# A minibinder against a Planctomycetes polyketide cyclase family protein

A tryptophan on one of the target's strands was the most distinctive residue of this site, which also offered histidines, an aspartate and a spread of aliphatic side chains. The target was a polyketide cyclase / dehydrase and lipid transport protein from Planctomycetes bacterium CA13, possibly a single domain of it. All structures and outcomes here came from a prediction model, so real binding may differ.

Target sequence: MSYQILHSVCEAPLEIPSGDIDLRQWLFGLSDEEYQKCAKGHLAAGSSLMPDGTQTSVNVESVGGHLMIQHYLPEISLQNQLKLVSHSDCWLFHLWYVHLKVTWEIEVLPMSATKCLFQNTVVVEHDRLIMKVLTALFFGSMFLRKHNAAETPRFAENLVEMTLRKSENGSIAR

Starting binder, 67 residues: MKYYVKSKNKEFDSEEEFREFLRKRLEEKRKRFLNLEKISSSELREFHAIFQTLENGRPDEYFVKIE

This is the structural model for those sequences.
Amino acid sequence: MSYQILHSVCEAPLEIPSGDIDLRQWLFGLSDEEYQKCAKGHLAAGSSLMPDGTQTSVNVESVGGHLMIQHYLPEISLQNQLKLVSHSDCWLFHLWYVHLKVTWEIEVLPMSATKCLFQNTVVVEHDRLIMKVLTALFFGSMFLRKHNAAETPRFAENLVEMTLRKSENGSIAR
Amino acid sequence: MKYYVKSKNKEFDSEEEFREFLRKRLEEKRKRFLNLEKISSSELREFHAIFQTLENGRPDEYFVKIE
């Protein structure tokens, strides 16, 4: 049984055709440095590869005084849609260890021939009701919402920058 | 199927022995990350591989030998 702590949806417009974007290439290629630029509490990121070719992502962040490490495994991995699920390590106030289930869904939705919408959805769940009550009373979901709202436009900017850089490198580089 | 840990150059024929080694190492890394202000990419990569192997039952290429 799991209790939902947060369900946050944030969006940012992109001035680029949706067909130019590859979310898999972007997310699984995101470096520590680029991840750190996308939010105040982003500490580290990386990716890995399973023997069957499945790509996975890891990140470390400090949000609302809590240390969190996400170990994302894809449930949906498409050019325009990622749904990643993590059984995350969390240390409340950098002290008390708990497990959280985090679902991160990123989607690029066409708006016109030259524009699209970057949608960033985060769902956080816990298997104990007391954790839901504590986060409602003591800032957990508020800080998570603020964090998600702050990171979304920066992720969107990075996505466009990396997409354009890759396009330029493919046509010019060497 | 055999498993090995590249960083330790150690090979395991038993899945149970391999997983026990990984459980101990996972706990060591959890304690270490709590006390670090900066996390190295190599430590994070290994931590993630251990986690995926133990918690998701999906061996990461970091540990799996192709033979």
């Amino acid at each position: 049984m799991s209790y939902q702590i947060l369900h946050s949806v944030c969006e940012a417009p992109l001035e680029i055709p949706s067909g130019d974007i590859d979310l898999r290439q972007w997310l699984f290629g995101l470096s520590d440095e680029e991840y750190q630029k996308c939010a105040k509490g982003h500490l580290a990121a990386g990716s890995s590869l399973m023997p069957d070719g499945t790509q996975t992502s890891v990140n470390v962040e400090s949000v609302g005084g809590h240390l969190m490490i996400q170990h994302y495994l894809p449930e949906i991995s498409l050019q325009n849609q990622l749904k990643l699920v993590s059984h995350s390590d969390c240390w409340l106030f950098h002290l008390w260890y708990v497990h959280l289930k985090v679902t991160w869904e990123i989607e690029v939705l066409p708006m016109s021939a030259t524009k699209c919408l970057f949608q960033n959805t985060v769902v956080v769940e816990h298997d104990r009701l007391i954790m839901k009550v504590l986060t409602a009373l003591f800032f957990g979901s508020m800080f998570l919402r603020k964090h998600n709202a702050a990171e979304t436009p920066r992720f969107a900017e990075n996505l466009v920058e990396m997409t354009l850089r890759k396009s330029e490198n493919g046509s010019i580089a060497r | 199927m055999k498993y090995y840990v590249k960083s330790k150059n150690k090979e395991f024929d038993s899945e149970e022995e391999f997983r026990e080694f990984l459980r101990k190492r996972l706990e060591e890394k959890r304690k270490r990350f709590l006390n670090l202000e900066k996390i190295s990419s190599s430590e994070l990569r290994e931590f993630h591989a251990i986690f995926q192997t133990l918690e998701n039952g999906r061996p990461d290429e970091y540990f799996v030998k192709i033979e």

The binder met the site mainly through helices 1 and 2. A script chose the mutations, and each design was made from and compared with the parent, the best design up to that point.

## 1. p.Arg45Pro

The p.Arg45Pro design scored below the parent. Binder Arg45, in helix 2, had hydrogen-bonded to target Ser48, and with proline the model could not place the binder reliably. Proline cannot make that bond and lacks the backbone NH a helix uses, so either loss may have mattered.

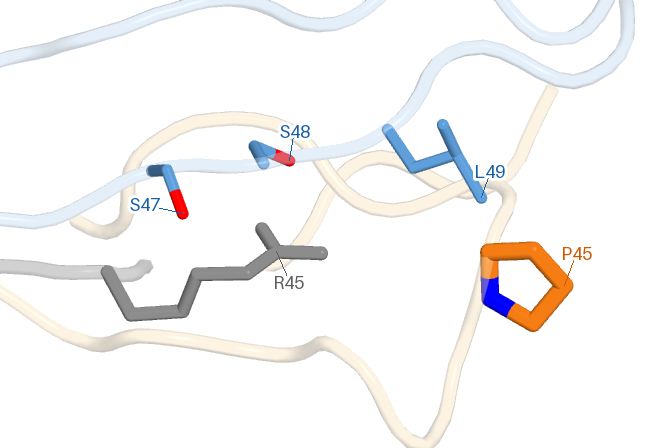
p.Arg45Pro overlaid on the parent's pose near target Ser47, Ser48 and Leu49, with the old side chain gray, the new one orange and target residues blue. Here and below, any dashes link polar atoms that lie close in one sampled model; the discussion ignores those that don't recur across predictions.

## 2. p.Val64Ile

With p.Val64Ile, the design scored level with the parent and was not kept. Valine and isoleucine alike only grazed target Pro51 from binder strand 3, so the extra carbon apparently had little to do.

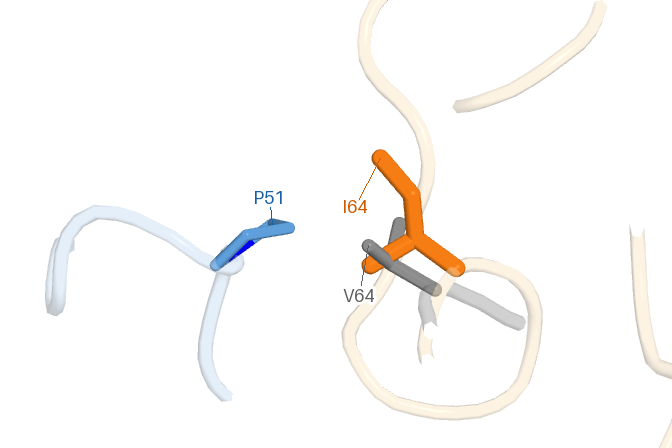
p.Val64Ile beside target Pro51.

## 3. p.Ser41Gln/p.Phe47Pro/p.Arg58Gln

Together, p.Ser41Gln/p.Phe47Pro/p.Arg58Gln were expected to hurt, and no dependable binding mode emerged. In helix 2, binder Ser41 had brushed target Asp32 and binder Phe47 had rested on target Ile69 and His71, while the binder's loop residue Arg58 had lain against target Met50. Replacing a packed ring with a helix-breaking proline was the likeliest cause, though it was not tested alone.

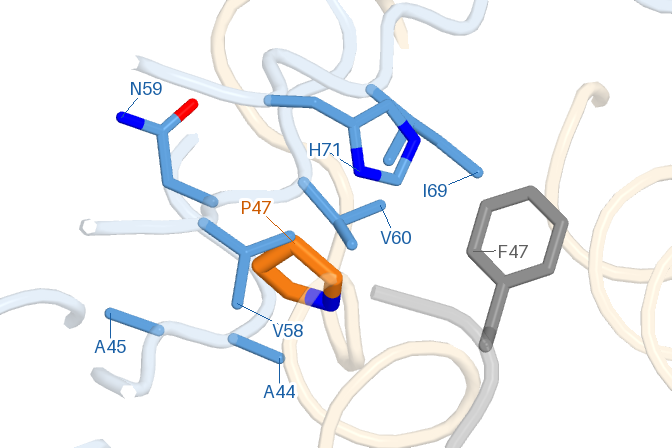
p.Phe47Pro overlaid on the parent's pose, with target residues including Val58, Val60, Ile69 and His71.

## 4. p.Arg30Gln/p.Leu44Phe/p.Arg45Lys

The combination p.Arg30Gln/p.Leu44Phe/p.Arg45Lys scored below the parent, leaving the binder's position uncertain. Binder Arg30, in helix 1, had formed a salt bridge with target Asp89, packed on Trp91 and hydrogen-bonded to Tyr97. Binder Leu44, in helix 2, had sat among target Ala44, Ala45, Val58 and Val60, where phenylalanine may have been too bulky. Lysine also replaced the binder arginine that reached target Ser48, so blame could not be assigned.

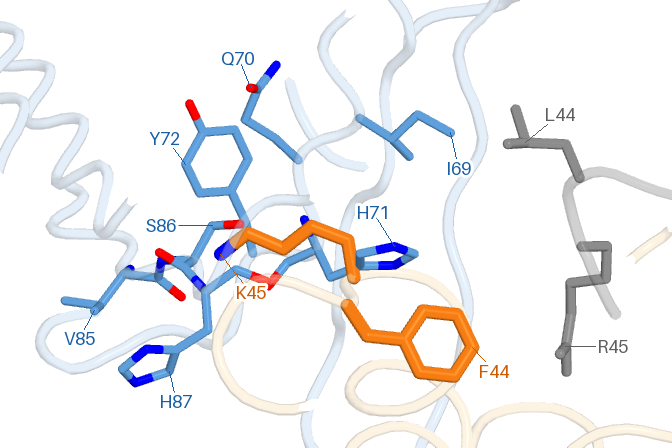
p.Leu44Phe and p.Arg45Lys overlaid on the parent's pose, with target residues including Ile69, His71 and His87.

## 5. p.Phe51Leu

On its own, p.Phe51Leu was expected to hurt. Binder Phe51, in helix 2, had packed against target His71 and His87, and the leucine version yielded no trustworthy complex. Leucine is also hydrophobic, which suggested that these histidines favored a flat ring over a branched chain.

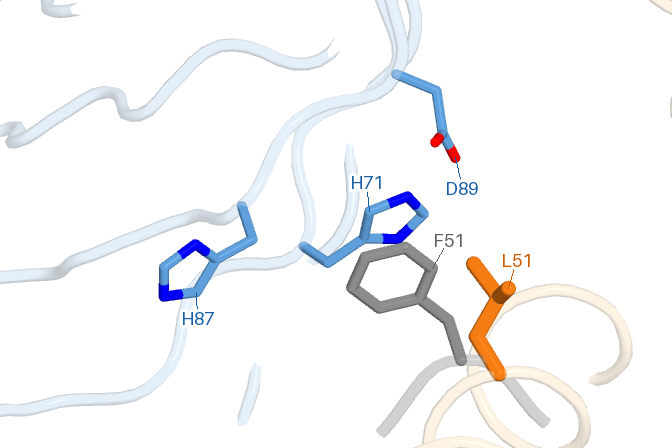
p.Phe51Leu with target His71, His87 and Asp89.

## 6. p.Arg30Tyr/p.Phe51Leu

The pair p.Arg30Tyr/p.Phe51Leu scored below the parent, again without a settled pose. It removed both the binder's charged partner for target Asp89 and its ring against target His71 and His87. Since the leucine had done as much alone, little could be learned about the tyrosine.

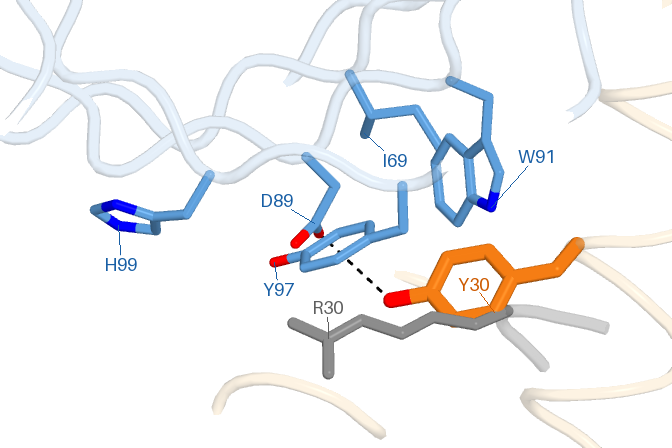
p.Arg30Tyr with target Ile69, Asp89, Trp91, Tyr97 and His99.

## 7. p.Pro59Ile

The loop mutation p.Pro59Ile was expected to make little difference and was not retained. Binder Pro59 had skimmed target Met50 and Pro51, and isoleucine skimmed only the latter. Binder Leu36 and Arg58 gained packing on target His94 and Pro51 respectively, while binder Ile39 left target Val60, shifts that may have cancelled out.

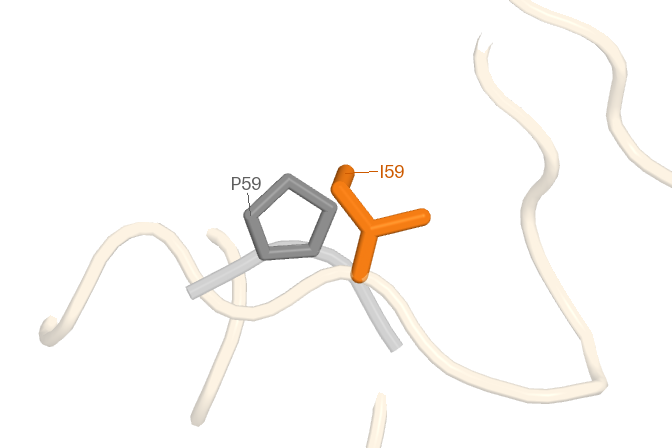
p.Pro59Ile with the old binder overlaid on the new pose and no target residue close enough to draw.

## 8. p.Phe51His

The p.Phe51His design scored above the parent and took its place. Like the phenylalanine, binder His51 packed on target His71 and His87, but it added a hydrogen bond to the backbone of His87. Binder Phe47 also came to rest on target Asp89. Of the three residues tried at position 51, both rings supported a pose, and the polar one probably suited these polar surroundings best.

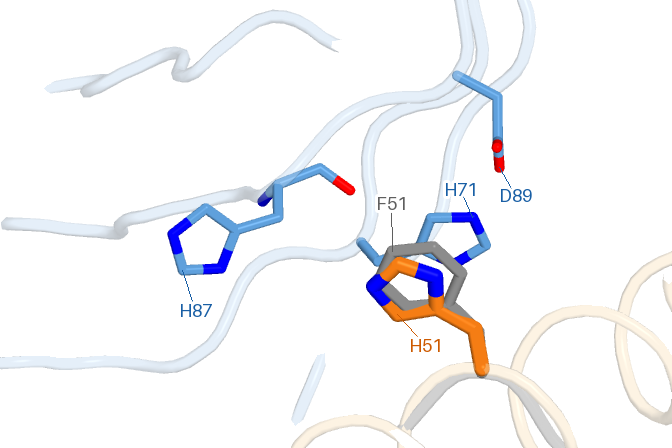
p.Phe51His with target His71, His87 and Asp89.

## 9. p.Phe47Leu/p.Gln52Leu/p.Arg58Met

As a set, p.Phe47Leu/p.Gln52Leu/p.Arg58Met were expected to help, and all three were carried forward. Binder Leu47 kept the phenylalanine's contact with target Ile69 but not with His71 or Asp89. Further along helix 2, binder Gln52 had only brushed the surface, whereas leucine packed on target Met50 and Leu73, a natural hydrophobic match. Binder Met58 gave up the arginine's salt bridge with target Asp52 and lay lightly by Met50 and Pro51.

Helix 1 adjusted too. Binder Phe33 moved from target Ile69 to Val60, binder Leu34 gained target Leu67 and a backbone hydrogen bond to His94, and binder Arg30 lost target Tyr97. Better hydrophobic packing was a plausible explanation, but no single mutation could be credited.

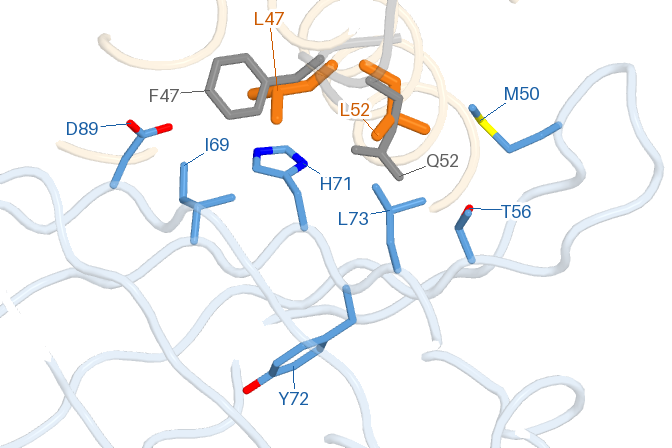
p.Gln52Leu and p.Phe47Leu with target residues including Met50, Ile69, His71 and Leu73.

## 10. p.Leu26Tyr/p.Arg30Ser

With p.Leu26Tyr/p.Arg30Ser, the design scored above the parent and replaced it. Binder Leu26, in helix 1, had made no lasting target contact, but tyrosine both packed on and hydrogen-bonded to target His71 and Asp89. One turn away, binder Ser30 still touched target Trp91 but lacked the arginine's salt bridge with Asp89. The tyrosine may have taken over as the aspartate's partner while serine made room, though neither was tested separately.

Elsewhere, binder Phe33 regained target Ile69 and binder Ile39 met target Leu43 and Ala44. Binder Leu36 and Leu52 lost target His94 and Met50 respectively.

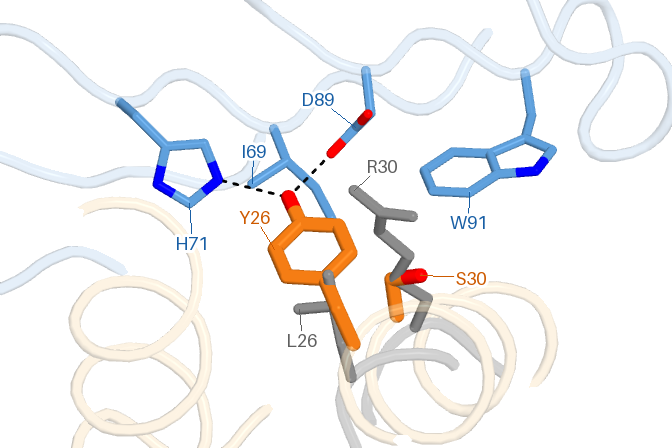
p.Arg30Ser and p.Leu26Tyr with target Ile69, His71, Asp89 and Trp91.

## 11. p.Arg25Tyr

The helix 1 mutation p.Arg25Tyr was expected to help and became part of the parent. Neither side chain held a steady contact with the target. Binder Leu52 returned to target Met50, while binder Ser41 lost target Asp32 and Ala45, and binder Arg45 lost target Gly46. These contacts did not explain the gain.

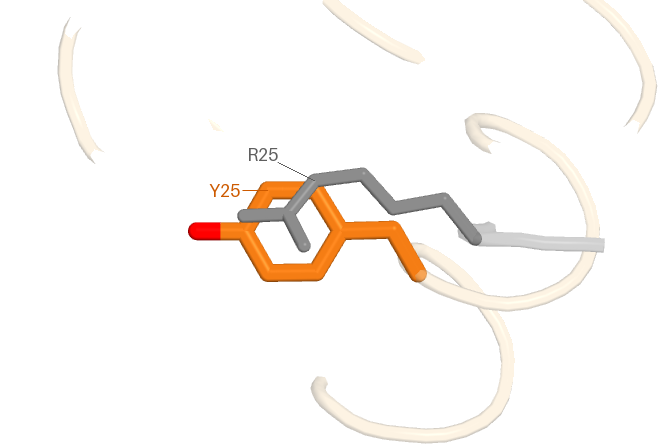
p.Arg25Tyr, with no target residue close enough to draw.

## 12. p.Phe33Ile/p.Ser40Thr/p.Phe63Tyr

The triple mutation p.Phe33Ile/p.Ser40Thr/p.Phe63Tyr scored below the parent. Binder Ile33 kept the phenylalanine's contact with target Val60 and added Leu67, while binder positions 40, in a loop, and 63, in strand 3, stayed off the interface. However, binder Leu47 lost target Ile69 and binder Leu52 lost target Met50. Helix 2 may have been seated less well, through any of the three changes.

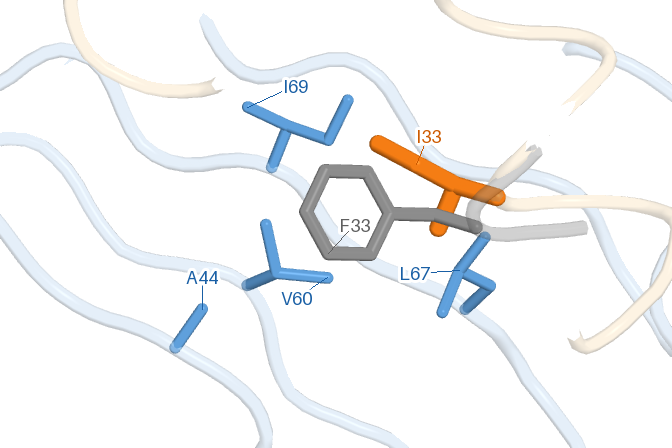
p.Phe33Ile with target Ala44, Val60, Leu67 and Ile69.

## 13. p.Ala49Asp

Introducing p.Ala49Asp was expected to hurt. Binder Ala49, in helix 2, had no regular target partner, and aspartate formed a hydrogen bond to target Ser48. Binder Leu52 picked up target Thr56, but binder Leu47 came off target Ile69. The new bond may not have repaid that lost packing, or aspartate's poorer fit in a helix.

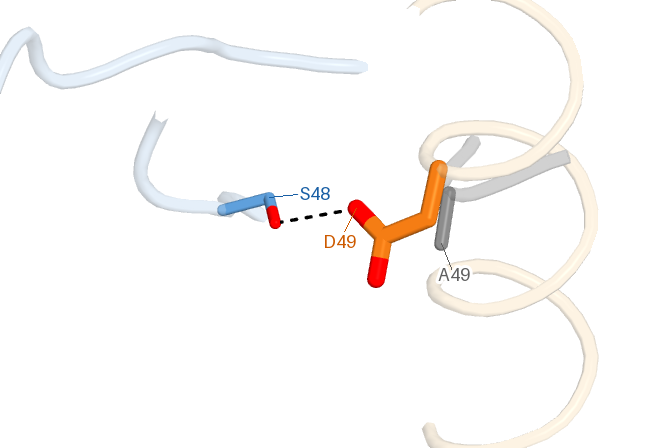
p.Ala49Asp beside target Ser48.

## 14. p.Glu67Asn

The p.Glu67Asn design scored about even with the parent, which stayed. Neither residue at the binder's C terminus engaged the target, so removing the side-chain charge presumably mattered little.

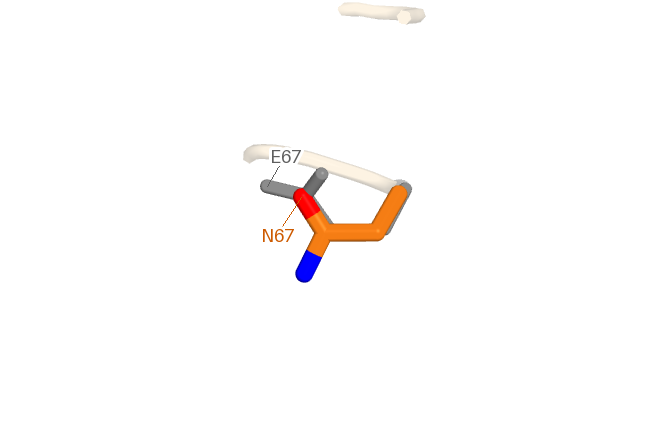
p.Glu67Asn, with no target residue near enough to be shown.

## 15. p.Phe33Asp

With p.Phe33Asp alone, the design scored below the parent. Binder Phe33 had packed on target Val60, whereas aspartate merely grazed target Leu67. Binder Leu34, Leu47 and Asn56 lost target Leu67, Ile69 and Leu73 respectively, although binder Leu36 gained target Leu67 and binder Leu52 gained target Thr56. A short, charged side chain was probably a poor cover for this hydrophobic patch.

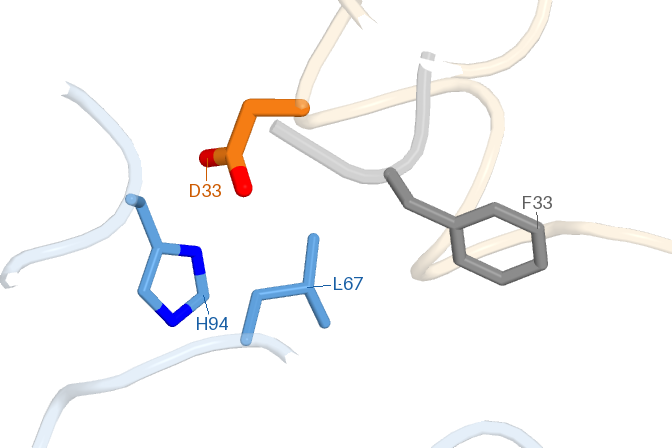
p.Phe33Asp near target Leu67 and His94, with the old binder overlaid on the new pose.

## 16. p.Tyr26Leu/p.Leu44Ile/p.Glu55Leu

In combination, p.Tyr26Leu/p.Leu44Ile/p.Glu55Leu were expected to hurt. Binder Leu26 still packed on target Asp89 but lost His71 and the tyrosine's hydrogen bonds. In helix 2, binder Ile44 kept target Ala44, Ala45 and Val58 and added Asn59 and Val60, and binder Leu55 reached target Leu73, which the glutamate had not. Binder Glu27 settled on target Trp91 and Tyr97, and binder Ser30 switched from packing on Trp91 to hydrogen-bonding with it. Losing the tyrosine plausibly outweighed the added packing, although that change was not isolated.

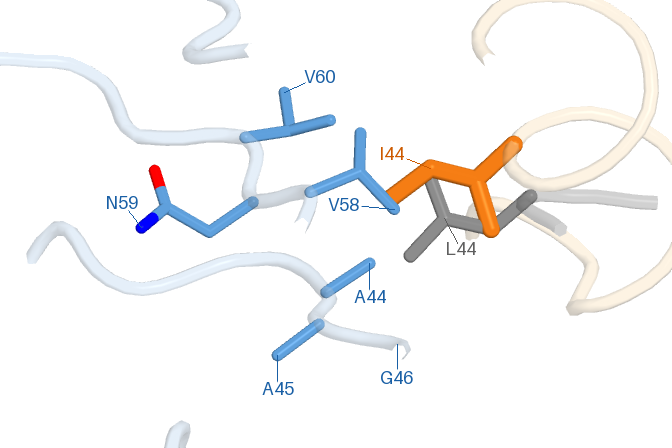
p.Leu44Ile with target Ala44, Ala45, Gly46, Val58, Asn59 and Val60.

## 17. p.Tyr26Arg/p.His48Tyr

The pair p.Tyr26Arg/p.His48Tyr scored far below the parent, and the model found no convincing placement. Binder Tyr26 had bonded to target His71 and Asp89. Binder His48, in helix 2, had hydrogen-bonded to target Thr56 and His71 and packed on Val58 and His71. Both of these partners of His71 thus changed at once. Arginine lacks the ring and tyrosine may have been too long for position 48, but their shares could not be separated.

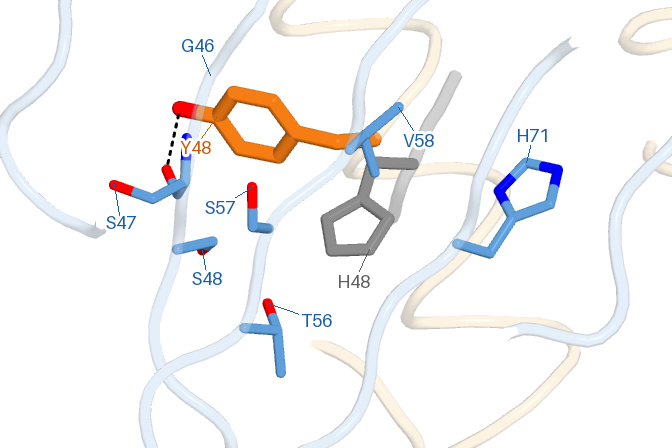
p.His48Tyr with target residues including Ser48, Thr56, Val58 and His71.

## The final design

Design 11 was the overall best, carrying p.Arg25Tyr/p.Leu26Tyr/p.Arg30Ser/p.Phe47Leu/p.Phe51His/p.Gln52Leu/p.Arg58Met. It scored far above the starting binder, with a confidently predicted interface.

Final sequence: MKYYVKSKNKEFDSEEEFREFLRKYYEEKSKRFLNLEKISSSELRELHAIHLTLENGMPDEYFVKIE

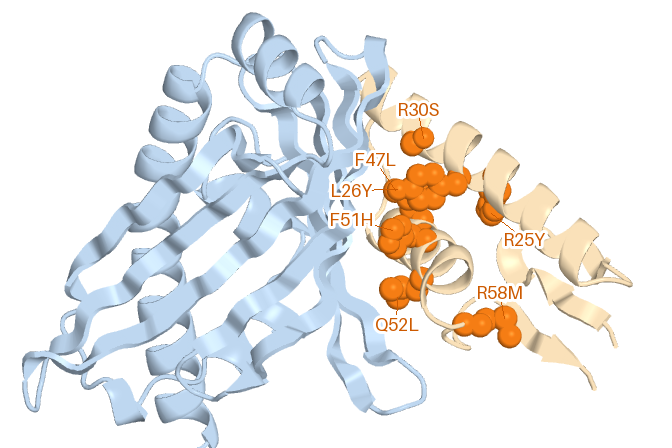
The final complex, with the target pale blue, the binder pale orange and the side chains that differ from the start as orange spheres.

## What the predictions favored for this target

The predictions favored polar rings around target His71. Binder Tyr26 hydrogen-bonded to it and to Asp89, binder His48 linked it with Thr56, and binder His51 packed against it, although the bond from His51 to target His87 did not persist in the final model.

Around this center, they favored hydrophobic side chains: binder Phe33 on target Val60, Leu44 on target Ala44, Ala45 and Val58, Leu47 on target Ile69, and Leu52 on target Met50 and Leu73. Binder Leu34 covered target Leu67, Trp91 and His94, supported by binder Ser30 at the tryptophan and Leu36 at the histidine. A salt bridge to target Asp89 was dispensable with binder Tyr26 present.

The predictions argued against proline in helix 2, leucine at binder position 51, aspartate at 33 or 49, and combinations that replaced binder Tyr26 or His48. Added contacts did not guarantee a gain, and designs 12, 13 and 15, in which binder Leu47 slipped off target Ile69, all scored below their parent.